Q: Which surface of the DUF4286 family protein from Betaproteobacteria bacterium does this nanobody cover? Here are the starting sequences.
Target, possibly one domain of the full protein: MKEPKFFLVVRFWIAPGGAQQVMKWLEGGHIQEVMRQPGFISVRRLKLPEEDATGGWSAHCMLYGIESRAHYEQYLANQQLHAKFSKEREPFATKLRIERFAGEVDFSL
Starting nanobody: EVQLVESGGGLVQTGDSLRLSCAASGSLGGGYDMAWFRQAPGKQRELVARVYYDGSTKYADFAKVRFTISRDTAKQTVYLQMSSLRPEDTAVYYCAVFSPRGDYWGQGTQVTVSS

Predicted complex (target, then binder):
Amino acid sequence: MKEPKFFLVVRFWIAPGGAQQVMKWLEGGHIQEVMRQPGFISVRRLKLPEEDATGGWSAHCMLYGIESRAHYEQYLANQQLHAKFSKEREPFATKLRIERFAGEVDFSL
Amino acid sequence: EVQLVESGGGLVQTGDSLRLSCAASGSLGGGYDMAWFRQAPGKQRELVARVYYDGSTKYADFAKVRFTISRDTAKQTVYLQMSSLRPEDTAVYYCAVFSPRGDYWGQGTQVTVSS
């Protein structure tokens, strides 16, 4: 089983009343399509502790394990894929805030 | 560290025109869309117009005739030209960017249309 050498971290926040719609989109095809991209090998979704400063928005995180930085760069450069994703979330764009970052694994046990 | 800075809001009279601008600082990557949303007191935030990375556009029904969205890709800037303004256009107008690196929102600029 391959161990990921690179991770994409997707932090996202969902407004009150938006969770069902967002999770239906994520689980009903979006995550699967991301996992079909070259070099994507694992996924975890975390529900994070509530943050009072966010006005009742729930906090979450996707952790995508990726074979290499090169695979991540290929994913990031795929303009048509990202345009497709952003169009799909239009019906709930105002209920969703997303921040992404990524990094190379530099220590493992 | 992407920041969106809106400008161009203010107090105007019915029938006036107004142009909003929003500039994004920081790297967005190559395939991003830019949009304007608005939120009136007591209402939900709603799309006004969106310009996609391929240059195509989408407008809300209320905006189709009176508003024009455009962008300057070199400056990472989106504009909203608003004409024939009405009191019901009074709202906070928010810039948004949808990109591979994240979805970002501006702080909003107030547009107030008096009779």
């Amino acid at each position: 089983m391959k161990e990921p050498k690179f991770f994409l971290v997707v932090r996202f926040w969902i407004a009150p009343g938006g969770a069902q719609q967002v999770m239906k989109w994520l689980e009903g095809g979006h995550i699967q399509e991301v996992m079909r991209q070259p070099g994507f090998i694992s996924v975890r979704r975390l529900k994070l502790p509530e943050e009072d400063a966010t006005g009742g928005w729930s906090a979450h995180c996707m952790l995508y394990g990726i074979e290499s930085r090169a695979h991540y760069e290929q994913y990031l450069a795929n303009q048509q894929l990202h345009a497709k994703f952003s169009k799909e979330r239009e019906p709930f764009a105002t209920k969703l805030r997303i921040e992404r970052f990524a990094g190379e694994v530099d220590f493992s046990l | 560290e992407v920041q969106l800075v809106e400008s161009g809001g203010g107090l105007v009279q019915t029938g006036d025109s107004l142009r909003l601008s929003c500039a994004a600082s920081g790297s967005l990557g190559g395939g991003y869309d830019m949009a304007w949303f608005r939120q009136a007191p007591g209402k939900q935030r709603e799309l006004v117009a969106r310009v996609y990375y391929d240059g195509s556009t989408k407008y809300a029904d209320f905006a189709k005739v009176r508003f024009t969205i455009s962008r300057d890709t070199a400056k990472q800037t989106v504009y909203l030209q608003m004409s024939s303004l009405r009191p019901e256009d009074t709202a906070v107008y928010y810039c948004a960017v949808f990109s591979p690196r994240g979805d970002y929102w501006g702080q909003g600029t107030q547009v107030t249309v008096s009779s």

A: It covers a helical face and the strand beside it. The helical part includes the target's Leu76, Gln79, His82, Ala83, Ser86, Lys87, Glu90, Ala93 and Thr94; the strand runs from Leu96 to Arg100. The patch mixes small and greasy residues with charged ones: Glu90 is acidic, while Lys87 and Arg100 are basic. Numbering is sequential along each chain, not an antibody scheme. Every structure here, and every direction of change in binding, is a computer prediction that no experiment has confirmed.

Q: How does the starting nanobody sit on that patch?

A: In the model, the binder's Arg50, Tyr52 and Lys58 gather around the target's Glu90, and the binder's Asp33 hydrogen-bonds to Ser86. The CDR3 loop, from Phe98 to Asp103, runs along the strand and reaches back to the helix. This design is the first reference; a substitution is carried forward only if it is predicted to improve on the reference.

Q: The first step is in CDR1. If G29Y were made, would predicted binding to the target suffer?

A: No, it is predicted to hold steady. The binder's Gly29 has no lasting contact with the target, and neither does Tyr29. The modelled hydrogen bond from the binder's Asp33 to the target's Ser86 disappears, yet the ranking barely moves. A side chain that misses the target probably has little to offer. The reference stays unchanged.

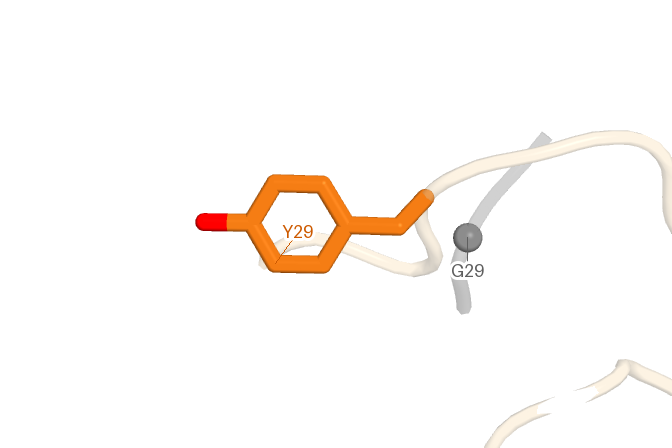
G29Y in close-up, with the old side chain in gray and the new one in orange; no target residue, which would be blue, is close enough to be drawn. Only one of the repeated predictions is pictured each time, with dashes for its possible hydrogen bonds; the discussion ignores those that don't recur across predictions.

Q: Next, CDR2. If the binder carried R50G, would its predicted binding get stronger?

A: No, it is predicted to weaken greatly. The binder's Arg50 hydrogen-bonds to the target's Ser86 and both packs against and forms a salt bridge with Glu90. Glycine has no side chain to do any of this, which likely explains the loss. The model finds no reliable placement for the variant, so its own contacts can't be read. The reference stays.

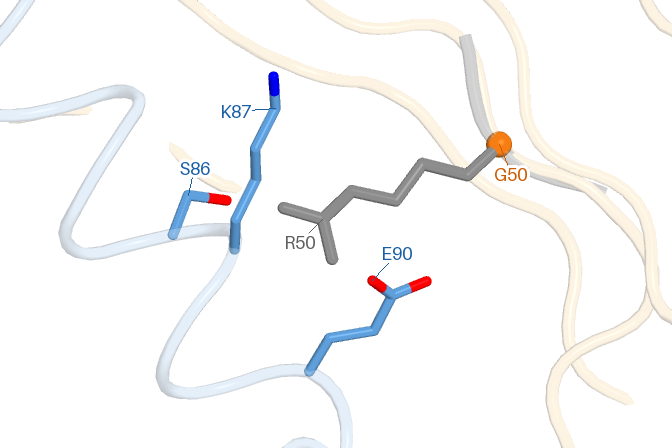
R50G in close-up, with the target's Ser86, Lys87 and Glu90.

Q: Now the CDR3 loop. Claim: the G102E variant is predicted to bind better than the reference. Agree or disagree?

A: Disagree; it is predicted to bind worse. The binder's Gly102 only brushes the target's Ile98 and Arg100. Glu102 gains a salt bridge with Arg100, a hydrogen bond to that residue's backbone and packing on Glu99. But elsewhere the binder's Phe98 loses its packing on Ala93, Arg101 its packing on Leu76, and Asp103 its backbone pairing with Ile98. The new charge pair probably doesn't repay that disruption. The reference stays.

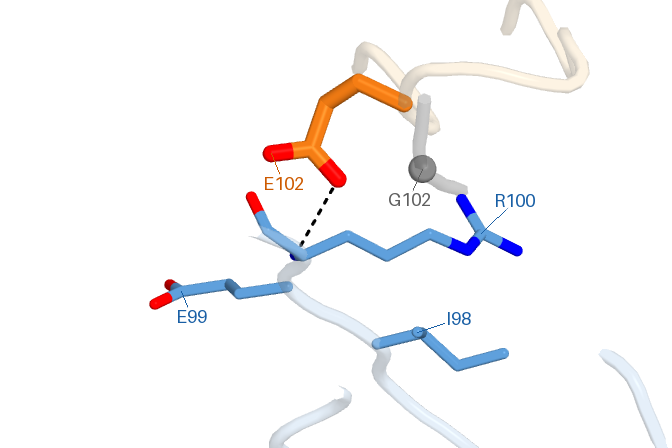
G102E in close-up, with the target's Ile98, Glu99 and Arg100.

Q: One residue along, if D103W were made, would predicted binding suffer?

A: Yes, and by a large margin. The binder's Asp103 forms a salt bridge with the target's Arg89, and it packs on Ile98 and pairs with it backbone to backbone. Tryptophan is bulky and uncharged, so it can't replace the salt bridge. The variant's pose is too uncertain to show what happens instead. The reference is still the starting design.

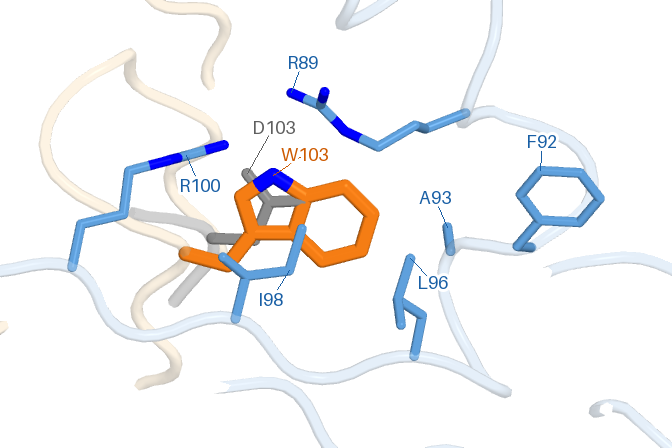
D103W in close-up, with target residues including Arg89, Ala93, Ile98 and Arg100.

Q: Back to CDR1. If the binder carried G30H, would its predicted binding get stronger?

A: No, it is predicted to stay about the same. Both the binder's Gly30 and its replacement His30 only graze the target's Gln79. The framework Trp105 loses its packing on Thr94 in the model, without a visible penalty. The larger side chain apparently finds nothing useful to hold. The reference stays.

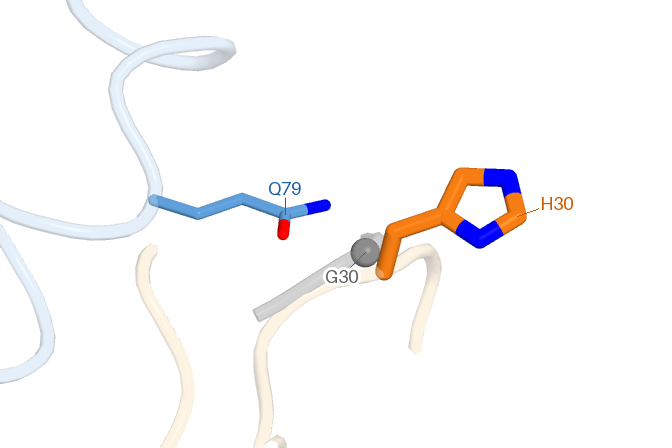
G30H in close-up, with the target's Gln79.

Q: In CDR2, claim: the Y52R variant is predicted to bind better than the reference. Agree or disagree?

A: Agree; it is predicted to bind better. The binder's Tyr52 packs on the target's Lys87 and Glu90 and hydrogen-bonds to Glu90. Arg52 forms a salt bridge with Glu90 instead, a likely source of the gain, though it also sits near the like-charged Lys87. The picture is mixed: the binder's Lys58 gives up its own salt bridge with Glu90 and Arg101 its packing on Leu76, while the Asp103 side chain gains a hydrogen bond to the backbone of Ile98. Y52R is carried forward, and the reference now includes it.

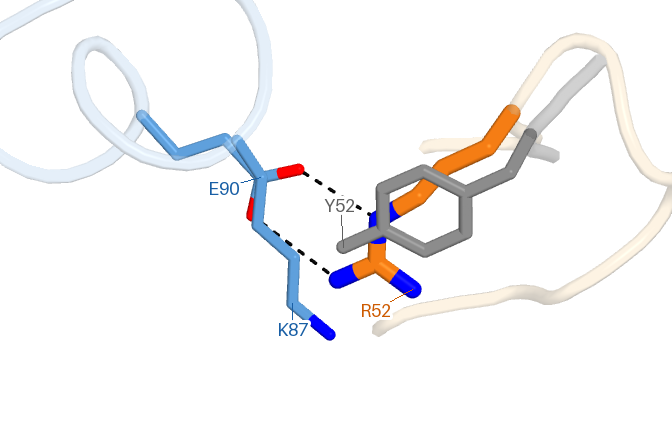
Y52R in close-up, with the target's Lys87 and Glu90.

Q: With Arg52 in place, if Y53F were made next door, would predicted binding suffer?

A: Yes, it is predicted to suffer greatly. The change removes only a hydroxyl group. The binder's Tyr53 packs on the target's Ala83, and no contact is recorded for that hydroxyl, so the contacts don't explain the size of the drop. Nor does the variant settle into a trustworthy pose. The reference keeps Tyr53.

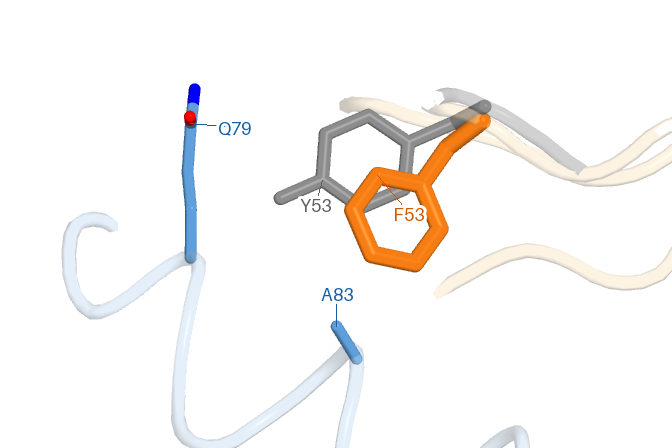
Y53F in close-up, the variant laid onto the reference's pose, with the target's Gln79 and Ala83.

Q: In CDR1 again, if the binder carried G31I, would its predicted binding get stronger?

A: Yes, it is predicted to get stronger. The binder's Gly31 makes no steady contact with the target, whereas Ile31 packs on Gln79, His82 and Ala83. The gain plausibly comes from a greasy side chain covering helix surface that glycine leaves bare. G31I joins Y52R in the reference.

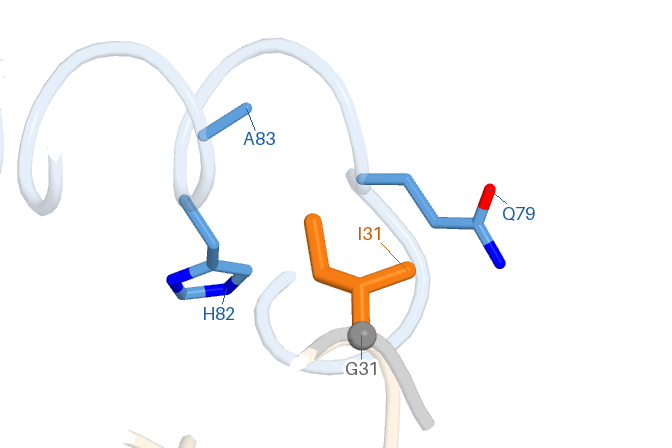
G31I in close-up, with the target's Gln79, His82 and Ala83.

Q: Returning to Asp103, claim: the D103Y variant is predicted to bind better than the reference. Agree or disagree?

A: Disagree; it is predicted to bind far worse. In this reference, the binder's Asp103 packs on the target's Arg97 and Ile98, and hydrogen-bonds to Ile98 through both its backbone and its side chain. Tyr103 keeps the backbone pairing and even adds contacts with Arg89 and Ala93, but loses the side-chain bond to the Ile98 backbone. A longer contact list clearly doesn't guarantee a better ranking; the compact, acidic side chain may matter more. The reference stays.

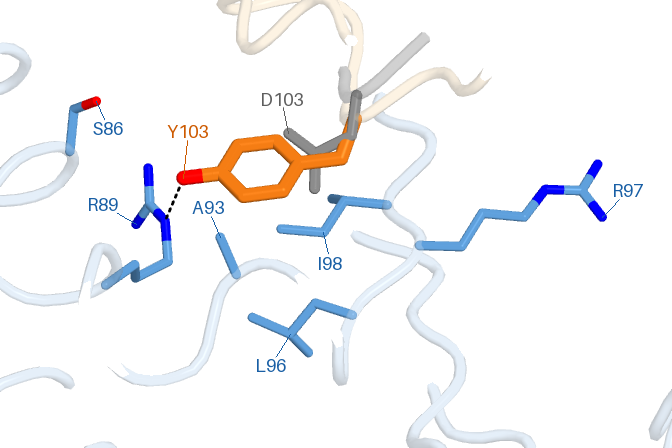
D103Y in close-up, with target residues including Arg89, Ala93, Arg97 and Ile98.

Q: Earlier in CDR3, if P100L were made, would predicted binding suffer?

A: No, it is predicted to improve. The binder's Pro100 offers a backbone hydrogen bond to the target's Arg100. Leu100 keeps that bond and also packs on His82, and the binder's Arg52 now packs on Lys87. The flexible, greasy leucine probably fills space beside the helix better. P100L is carried forward with Y52R and G31I.

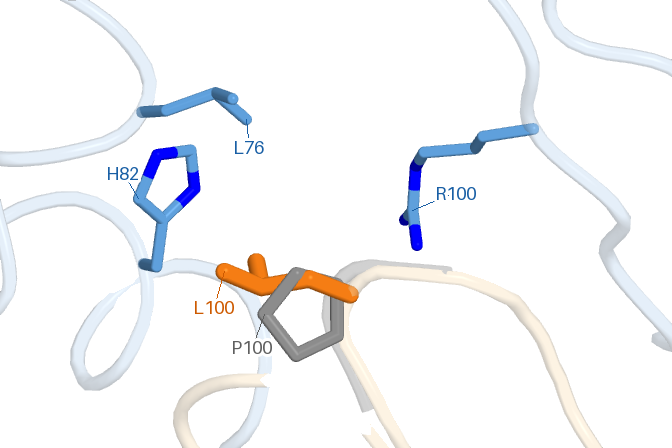
P100L in close-up, with the target's Leu76, His82 and Arg100.

Q: Arg50 comes up again. If the binder carried R50E, would its predicted binding get stronger?

A: No, it is predicted to weaken greatly. The binder's Arg50 still bonds to the target's Ser86 and forms a salt bridge with Glu90. Glutamate reverses the charge, so repulsion from Glu90 is the likely problem. No dependable pose emerges to confirm it. The reference keeps Arg50.

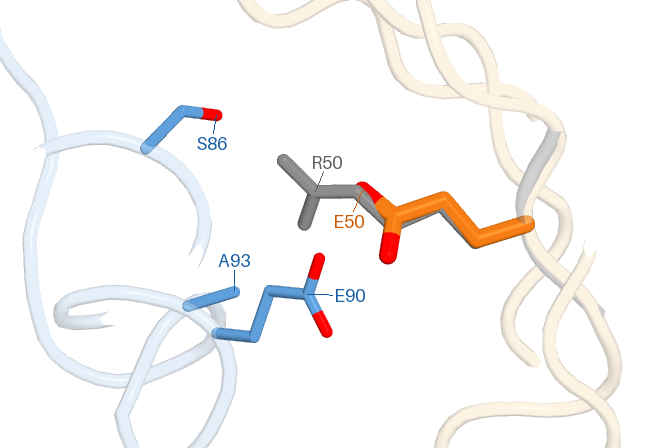
R50E in close-up, the variant laid onto the reference's pose, with the target's Ser86, Glu90 and Ala93.

Q: In CDR3, claim: the S99R variant is predicted to bind better than the reference. Agree or disagree?

A: Disagree; it is predicted to bind far worse. The binder's Ser99 uses its backbone to hydrogen-bond to the target's Arg100. A long, positively charged arginine beside that like-charged residue is probably unwelcome, though the variant's placement is too unsure to check. The reference keeps Ser99.

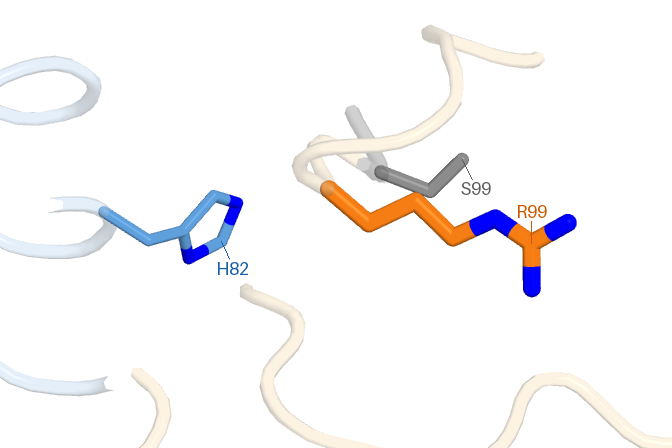
S99R in close-up, with the target's His82.

Q: In CDR2, if S56T were made, would predicted binding suffer?

A: No, it is predicted to hold steady. Neither the binder's Ser56 nor Thr56 makes a lasting contact with the target. The binder's Arg52 loses its packing on Lys87, but the ranking hardly shifts. This small change, away from the interface, probably has little to act on. The reference stays.

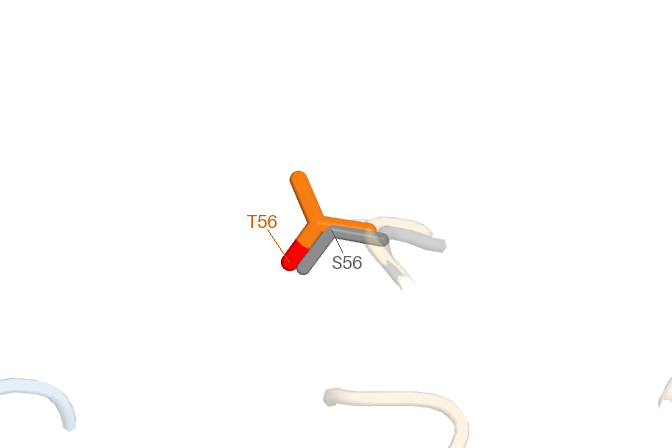
S56T in close-up; no target residue is close enough to be drawn.

Q: At Tyr53 once more, if the binder carried Y53R, would its predicted binding get stronger?

A: No, it is predicted to stay about the same. Arg53 keeps the packing of the binder's Tyr53 on the target's Ala83 and adds a hydrogen bond to Ser86. That extra bond brings no clear gain, and the contacts don't say why. The reference keeps Tyr53.

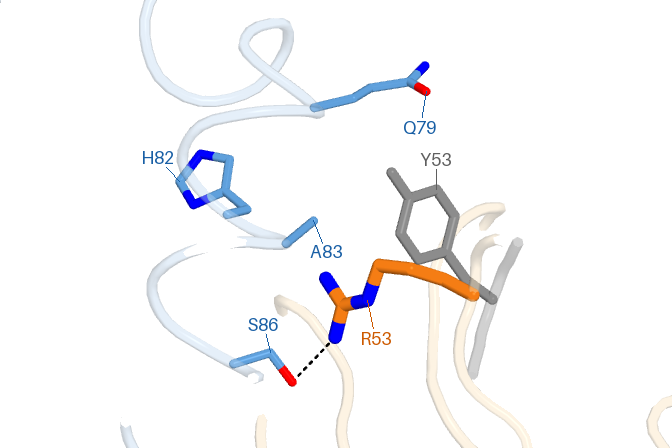
Y53R in close-up, with the target's Gln79, His82, Ala83 and Ser86.

Q: Back at Gly102, claim: the G102Y variant is predicted to bind better than the reference. Agree or disagree?

A: Disagree; it is predicted to bind far worse. The binder's Gly102 lies lightly against the target's Ile98, Glu99 and Arg100. A bulky tyrosine probably can't fit in so close, although the model gives no firm pose to show it. The reference keeps Gly102.

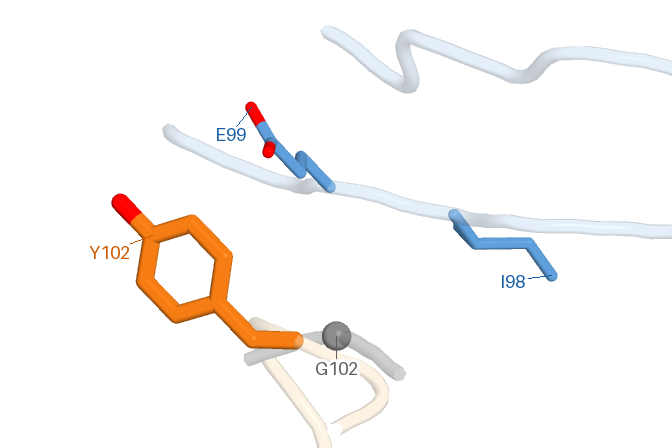
G102Y in close-up, with the target's Ile98 and Glu99.

Q: A third change at Arg50: if R50V were made, would predicted binding suffer?

A: Yes, it is predicted to suffer. Val50 merely skims the target's Glu90, losing the salt bridge and the hydrogen bond to Ser86. Elsewhere the binder's Tyr53 gains a hydrogen bond to the backbone of Gln79, and Asp103 a salt bridge with Arg89. These don't make up the difference, probably because valine leaves Glu90's charge unanswered. The reference stays.

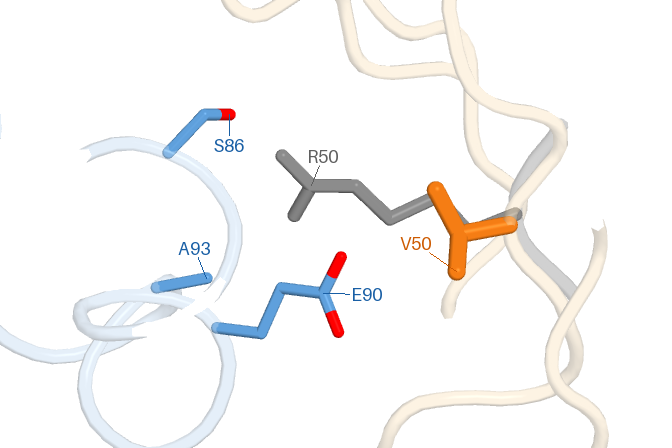
R50V in close-up, with the target's Ser86, Glu90 and Ala93.

Q: In CDR1, if the binder carried D33L, would its predicted binding get stronger?

A: No, it is predicted to weaken greatly. The binder's Asp33 hydrogen-bonds to the target's Ser86, despite lying near the like-charged Glu90. Leucine's side chain can't form that bond. This is only a partial explanation, since G29Y lost the same bond at no predicted cost, and the variant has no reliable pose. The reference keeps Asp33.

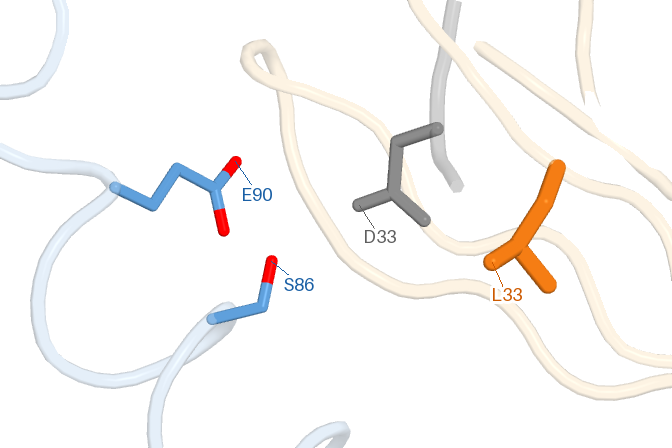
D33L in close-up, with the target's Ser86 and Glu90.

Q: And at the residue introduced earlier, claim: the I31L variant is predicted to bind better than the reference. Agree or disagree?

A: Disagree; it is predicted to be about equal. The binder's Ile31 and Leu31 both pack on the target's Gln79. They are similar in size and greasiness, so the swap likely changes little. The reference keeps Ile31.

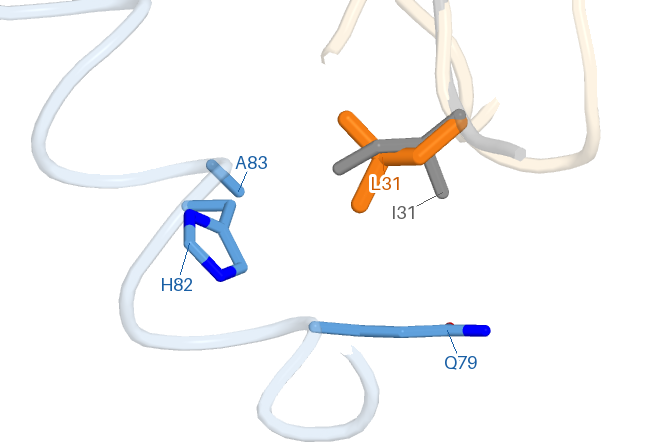
I31L in close-up, with the target's Gln79, His82 and Ala83.

Q: Which design ends up best?

A: The one carrying Y52R, G31I and P100L. Each gave a plain predicted gain when added, and together they rank far above the starting design.
Best design: EVQLVESGGGLVQTGDSLRLSCAASGSLGGIYDMAWFRQAPGKQRELVARVRYDGSTKYADFAKVRFTISRDTAKQTVYLQMSSLRPEDTAVYYCAVFSLRGDYWGQGTQVTVSS

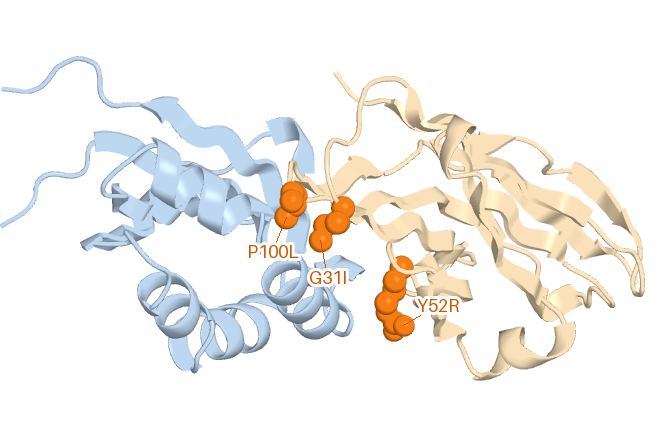
The whole final complex, with the target in pale blue, the binder in pale orange and the side chains that differ from the start as orange spheres.

Q: So what does this target want from a binder?

A: The predictions favor positive charge facing the target's Glu90. Arginine at binder position 50 looks essential, since glycine, valine and glutamate all lose there, and arginine at 52 helps. Position 31 favors a greasy, branched side chain against the helix, with isoleucine and leucine about equal. Leucine at 100 is favored over proline, beside His82.

Along the strand, the predictions favor keeping Ser99, Gly102 and Asp103. Arginine at 99, either larger residue tried at 102, and large aromatics at 103 are best avoided. Asp33 is worth keeping over leucine. Position 53 accepts tyrosine or arginine but not phenylalanine, perhaps because it wants a polar end; that remains unexplained. Positions 29, 30 and 56 offer little leverage with the changes tried. Finally, new contacts alone are a poor guide: G102E and D103Y both gained some and still ranked lower.